# Fitting a minibinder to a phage tail tip lysozyme

The target is a phage tail tip lysozyme from Novosphingobium, or possibly one domain of it. Its largely helical site mixes arginines and lysines with nonpolar side chains and exposed backbone, so a binder must cover greasy surface without stranding charges or hydrogen-bonding groups.

Target sequence: MPNFIRLAPAIMGDLIIAFELTPVQAAAIVGNLGTESANFTAYHERGQAENKGGYGWAQWTGPRRKTFFAWADAHHLQRDSEAASLGYLEHELNTSYRRSITTLKKQSDLNKATHAFMISFEGPGIPNEADRQNHARIALAEYNRLHPVGSH

Starting binder, a 90-residue miniprotein: MSRRRRRRRAAEARLRRLESELDSILEEDSASGGSSDAEYSFSRRLRKLAKAFGIENYKKLSDYELYSRLNRALSDDSFRERLIRRFARR

The binder meets the site mainly through helices 1 and 3. All structures and effects on binding here are a prediction model's presumably reasonable guesses, and none has been measured.

## 1. Leucine 26 to isoleucine, tyrosine 64 to phenylalanine

In binder helix 1, Leu26 rests on target Thr103, Ala116 and Ile119; in helix 3, Tyr64 lies against target Met118, Ile119, Gly123 and Pro127. The prediction flags a possible large affinity loss, with no reliable placement of the binder. Either the new branching or the missing hydroxyl could be responsible.

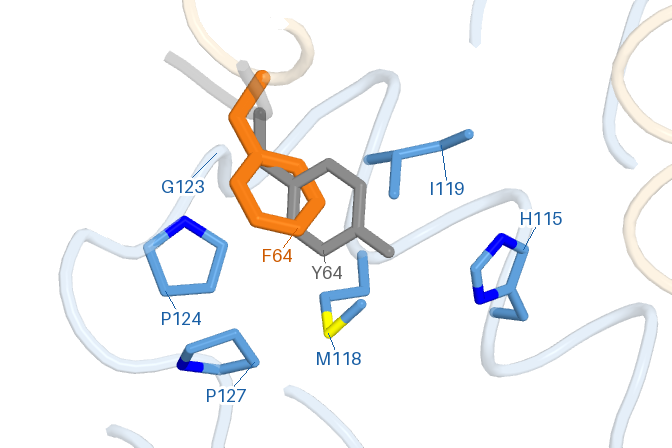
Tyrosine 64 to phenylalanine near target Met118, Ile119 and Pro127, with the old side chain gray, the new one orange and target residues blue. Each close-up shows one of several predicted models, with close polar atoms joined by dashes; the discussion ignores those that don't recur across predictions.

## 2. Glutamate 65 to threonine, serine 75 to leucine

On helix 3, Glu65 touches target Gly125, while Ser75 sits against target Ser96 and Arg98, its backbone hydrogen bonding to the arginine. Predicted binding is severely impaired. No convincing complex emerges, and the two mutations cannot be separated.

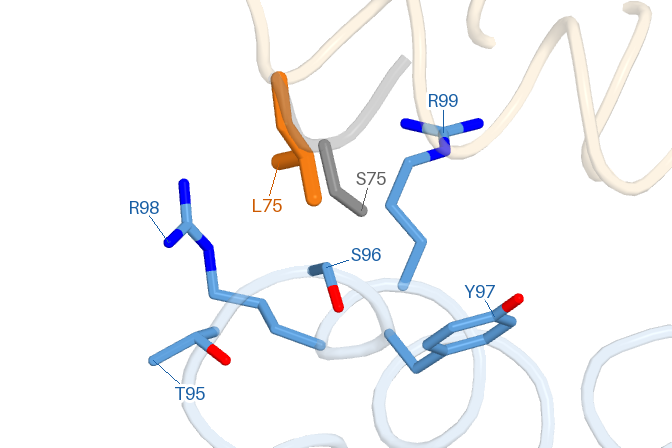
Serine 75 to leucine beside target Ser96 and Arg98.

## 3. Tyrosine 64 to tryptophan

Tyr64 covers the target patch around Met118 and Pro127. Changing it to tryptophan badly hurts modelled binding, leaving the pose uncertain. Since this mutation comes alone, aromatic character is apparently not enough; the patch may need tyrosine's shape or hydroxyl.

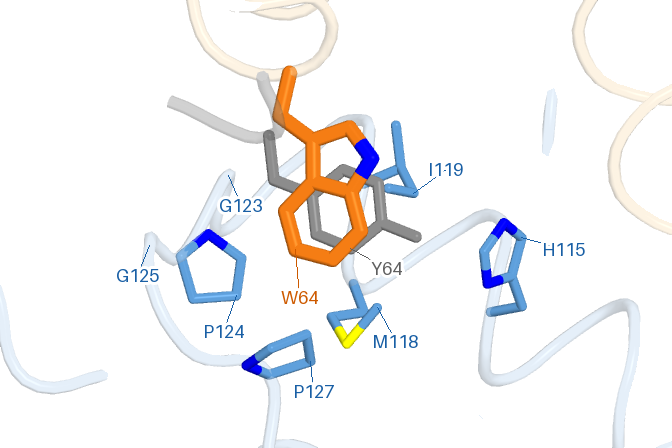
Tyrosine 64 to tryptophan among target Met118, Ile119, Gly123 and Pro127.

## 4. Aspartate 29 to alanine

Asp29, on helix 1, hydrogen bonds to target His115. When introduced here, alanine impairs predicted binding. Its backbone bonds to His115, but the binder shifts: Leu22 and Leu26 meet target Arg99, Leu26 leaves target Thr103 and Ala116, and Asp23 loses target Lys106. A methyl group probably offers too little to replace the carboxylate.

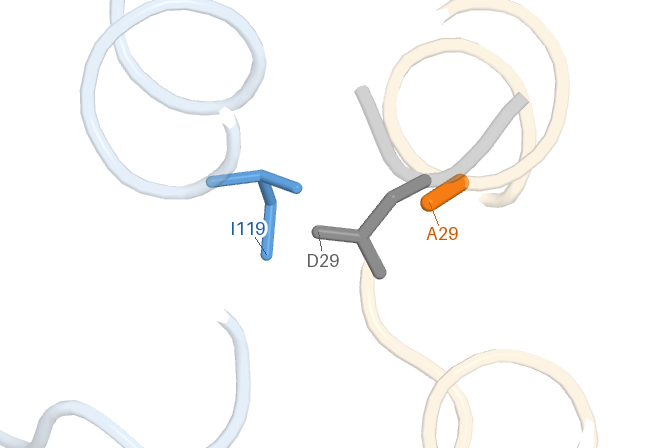
Aspartate 29 to alanine near target Ile119, with the old binder laid onto the new pose.

## 5. Serine 75 to glutamine

Ser75 holds target Arg98 through its backbone and touches target Ser96. The model flags a possible steep drop in affinity. Glutamine reaches target Arg99, but the backbone bond disappears, along with the salt bridges from binder Glu19 to Arg99 and binder Asp77 to Arg98. It seems to unsettle the polar network around these arginines.

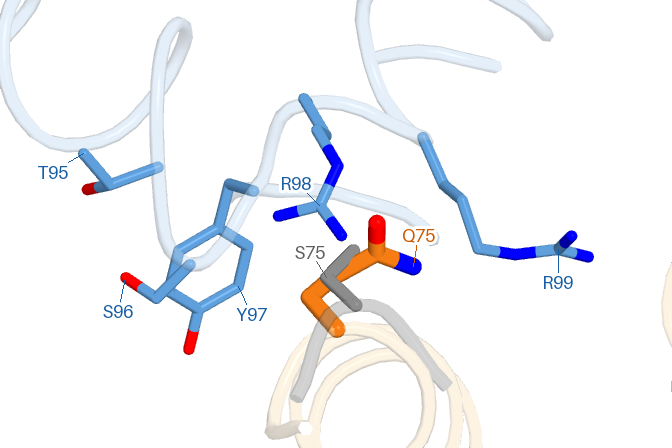
Serine 75 to glutamine beside target Ser96, Arg98 and Arg99.

## 6. Tyrosine 67 and serine 75 to tryptophan

Tyr67, on helix 3, leans on target Ile119 and Ser120, and Ser75 on target Ser96 and Arg98. Computed binding is preserved, and the starting design stays the best so far. In a shifted pose, Trp67 contacts target Arg99, Ser120 and Pro124 and bonds to the Ser120 backbone, while Trp75 extends to target Thr95. This new packing may offset the salt bridges lost by binder Glu19 and Asp23. Bulk at 75 can evidently fit in some settings.

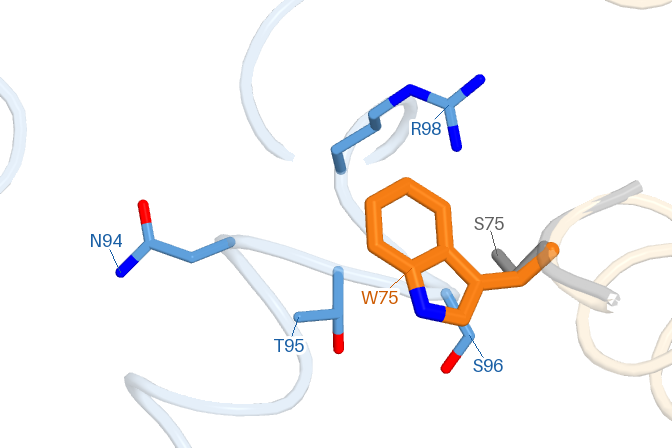
Serine 75 to tryptophan near target Thr95, Ser96 and Arg98, with the old binder laid onto the new pose.

## 7. Tyrosine 67 to isoleucine

The Tyr67 ring lies over target Ile119 and Ser120. This change greatly hurts predicted binding, and the model cannot dock the variant with confidence. Given that tryptophan is tolerated in the previous pair, the position probably wants a broad aromatic face.

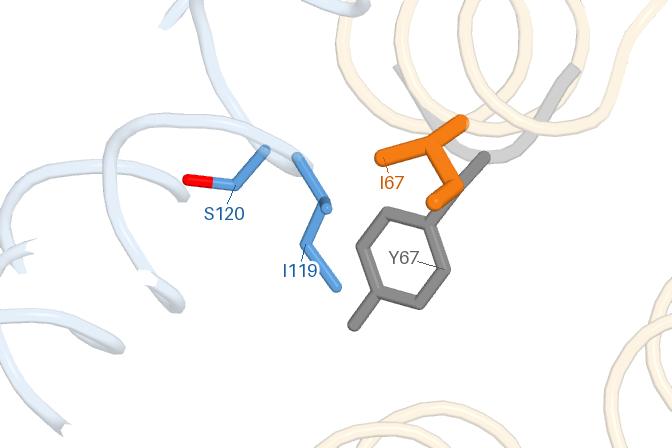
Tyrosine 67 to isoleucine near target Ile119 and Ser120, with the variant laid onto the earlier design's pose.

## 8. Leucine 26 to valine, aspartate 77 to glutamate

Leu26 contacts target Thr103, Ala116 and Ile119, and Asp77, on helix 4, pairs with target Arg98. Together these mutations impair expected binding. Both residues keep their partners and helix 3 even gains hydrogen bonds, so the contacts do not explain the loss. Valine's poorer fit to a helix is one possibility.

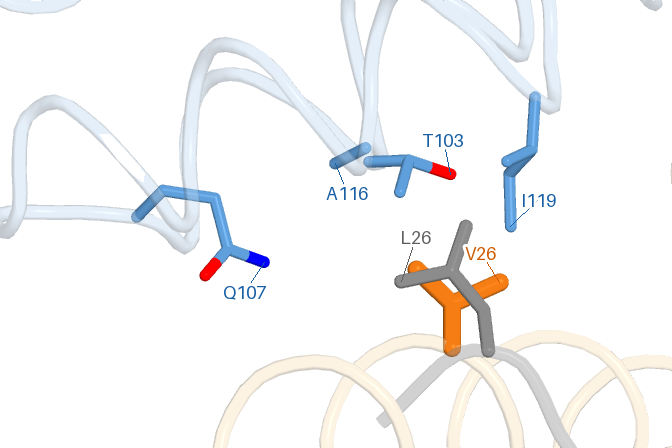
Leucine 26 to valine against target Thr103, Ala116 and Ile119.

## 9. Aspartate 29 to valine

Asp29 supplies a hydrogen bond to target His115. The prediction flags a possible affinity loss. Valine touches target Ile119 and bonds to His115 through its backbone, but the binder slides much as it does with alanine. A short nonpolar side chain seems unable to hold helix 1 in place.

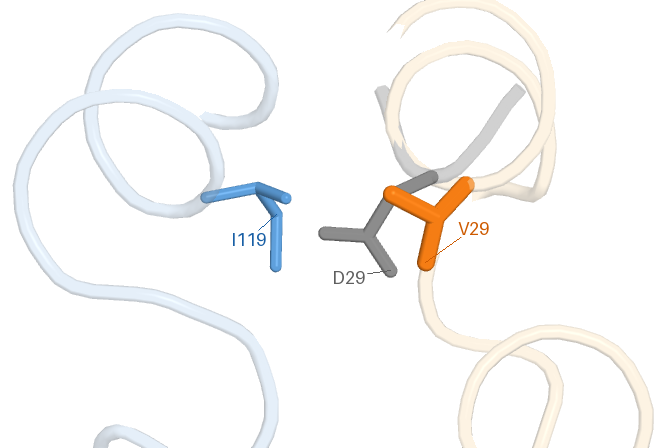
Aspartate 29 to valine near target Ile119, with the old binder laid onto the new pose.

## 10. Glutamate 19 to glutamine

Glu19, on helix 1, forms a salt bridge with target Arg99. Modelled binding is impaired. Glutamine only grazes the arginine, and since its shape is nearly the same, the missing charge is the likely cause.

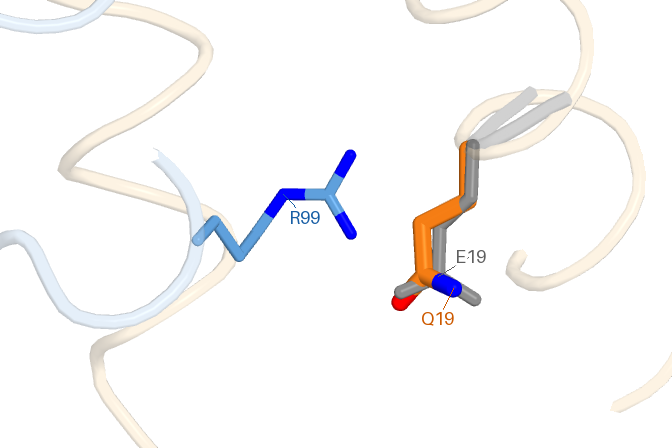
Glutamate 19 to glutamine beside target Arg99.

## 11. Serine 30 to leucine

Ser30, on helix 1, scarcely reaches target Lys112 and His115. The change helps predicted binding, and this variant becomes the best design so far. Leucine settles against both residues, presumably covering the lysine's hydrocarbon stem and the histidine ring. It also suits a helix better than serine does.

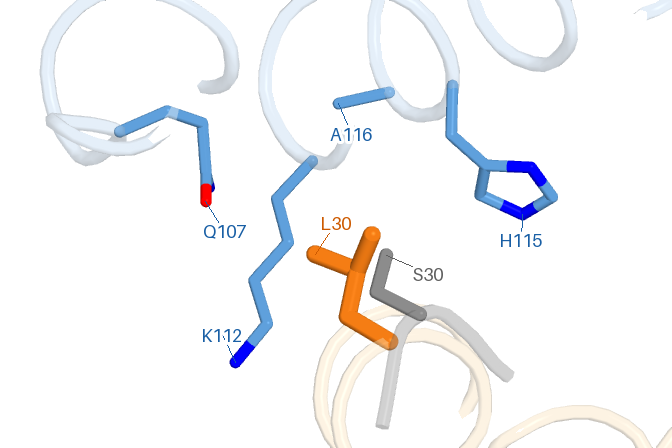
Serine 30 to leucine beside target Lys112 and His115.

## 12. Glutamate 27 to glutamine

In the Leu30 design, Glu27 on helix 1 just brushes target Lys106. Glutamine has no appreciable effect on computed binding and is not kept. It skims target Lys106 and Gln107, suggesting that the charge contributes little in this pose.

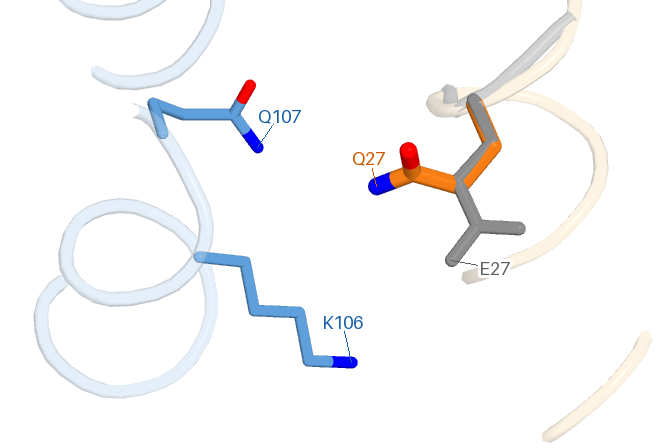
Glutamate 27 to glutamine near target Lys106 and Gln107.

## 13. Alanine 31 to aspartate, arginine 72 to histidine

Ala31, on helix 1, has no stable target partner; Arg72, on helix 3, rests on target Ser96 and Tyr97. The model flags affinity as possibly unchanged, and neither mutation is retained. His72 keeps the same neighbors, and Asp31 pairs with target Lys112. An exposed salt bridge may barely repay the water it displaces.

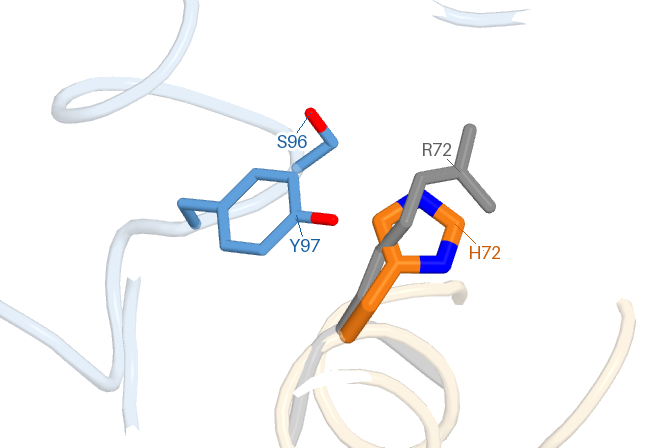
Arginine 72 to histidine against target Ser96 and Tyr97.

## 14. Asparagine 57 to glycine

Asn57 sits in a binder loop with no lasting target contact. Predicted binding is preserved, and the mutation is set aside. Glycine also stays clear of the target, which probably explains the indifference, although binder Asn71 loses its packing against target Ser120.

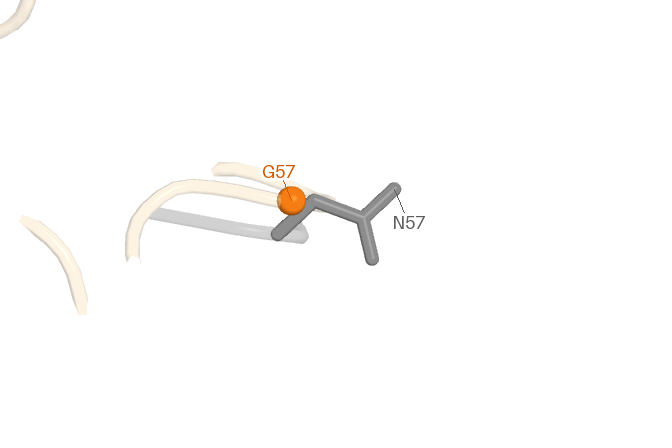
Asparagine 57 to glycine, with no target residue close enough to draw.

## 15. Leucine 30 to glutamate, serine 75 to isoleucine

Leu30 covers target Lys112 and His115, while Ser75 touches target Ser96, bonds to Arg98 and now also to the Arg99 backbone. The double change sharply hurts expected binding, and no dependable pose remains. Giving up leucine's packing and serine's hydroxyl could each contribute.

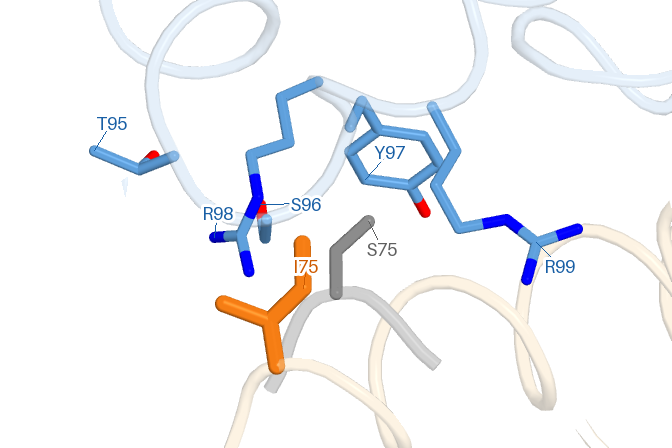
Serine 75 to isoleucine near target Ser96, Arg98 and Arg99.

## 16. Aspartate 29 to phenylalanine, leucine 74 to valine

Asp29 touches and hydrogen bonds to target His115, and Leu74, on helix 3, lies along target Arg99. Introduced together, these mutations improve predicted binding, and both join Leu30 in the best design so far.

Phe29 spans target His115 and Ile119, while Val74 stays on Arg99. Binder Leu30 gains target Ala116 and Glu27 pairs with target Lys106, though Glu19 loses its salt bridge and Leu26 leaves target Thr103 and Ala116. The ring plausibly covers surface that alanine and valine could not, but Val74 and the presence of Leu30 may also matter.

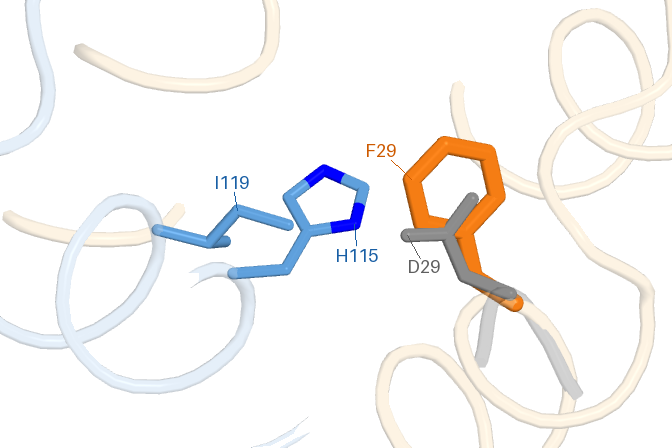
Aspartate 29 to phenylalanine against target His115 and Ile119.

## 17. Glutamate 27 to glutamine, asparagine 71 to threonine

Glu27 now pairs with target Lys106, and Asn71, on helix 3, hydrogen bonds to target Arg99, Ser100 and the Ser120 backbone. The prediction flags a possible large affinity loss. Gln27 bonds to target Gln107, Thr71 merely touches Arg99 and Ser120, and binder Asp23 trades Arg99 for Lys106. Losing the amide's network is the likelier cause, but the earlier tolerance of Gln27 predates the Glu27 salt bridge, so both remain suspect.

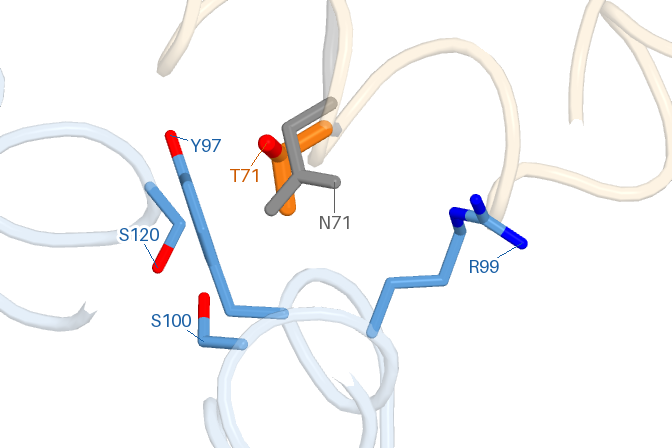
Asparagine 71 to threonine among target Arg99, Ser100 and Ser120.

## 18. Alanine 31 to aspartate, serine 41 to glutamate

Ala31 lightly touches target Lys112, and Ser41, on helix 2, has no regular target contact. Modelled binding is preserved, so neither mutation is adopted. Glu41 stays out of the interface, and Asp31 again pairs with Lys112 to little apparent benefit.

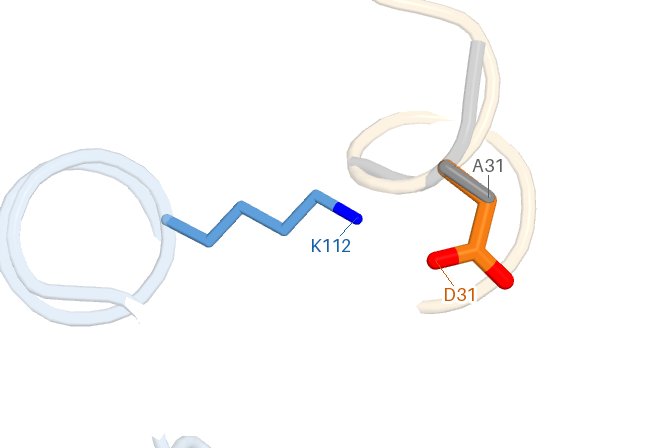
Alanine 31 to aspartate beside target Lys112.

## What this target wants from a binder

The best design overall is variant 16, carrying Phe29, Leu30 and Val74. It is predicted to bind better than the start, with a confidently modelled interface.

Final sequence: MSRRRRRRRAAEARLRRLESELDSILEEFLASGGSSDAEYSFSRRLRKLAKAFGIENYKKLSDYELYSRLNRAVSDDSFRERLIRRFARR

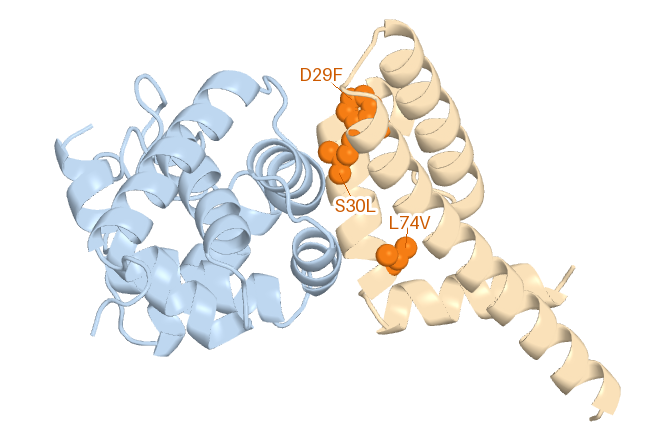
The final complex, with the target pale blue, the binder pale orange and side chains that differ from the start as orange spheres.

The predictions favor substantial nonpolar side chains over target His115, Ala116 and Ile119, supplied by binder Leu26, Phe29 and Leu30. On helix 3, they favor tyrosine at 64 against target Met118 and Pro127, and an aromatic ring at 67 over target Ile119 and Ser120.

Around target Arg98 and Arg99, they favor retaining the hydrogen bonds of binder Asn71 and Ser75, with a nonpolar residue at 74 along Arg99. Binder acids at 23 and 27 meet target Arg99 and Lys106, and Glu19 appears useful where it reaches Arg99, whereas an extra acid at 31 shows no clear benefit.

The predictions argue against alanine or valine at 29, tryptophan at 64, isoleucine at 67 and glutamine at 75. Branching next to the backbone at 26, threonine at 71 and leucine or isoleucine at 75 also look risky, though each appears only alongside another mutation.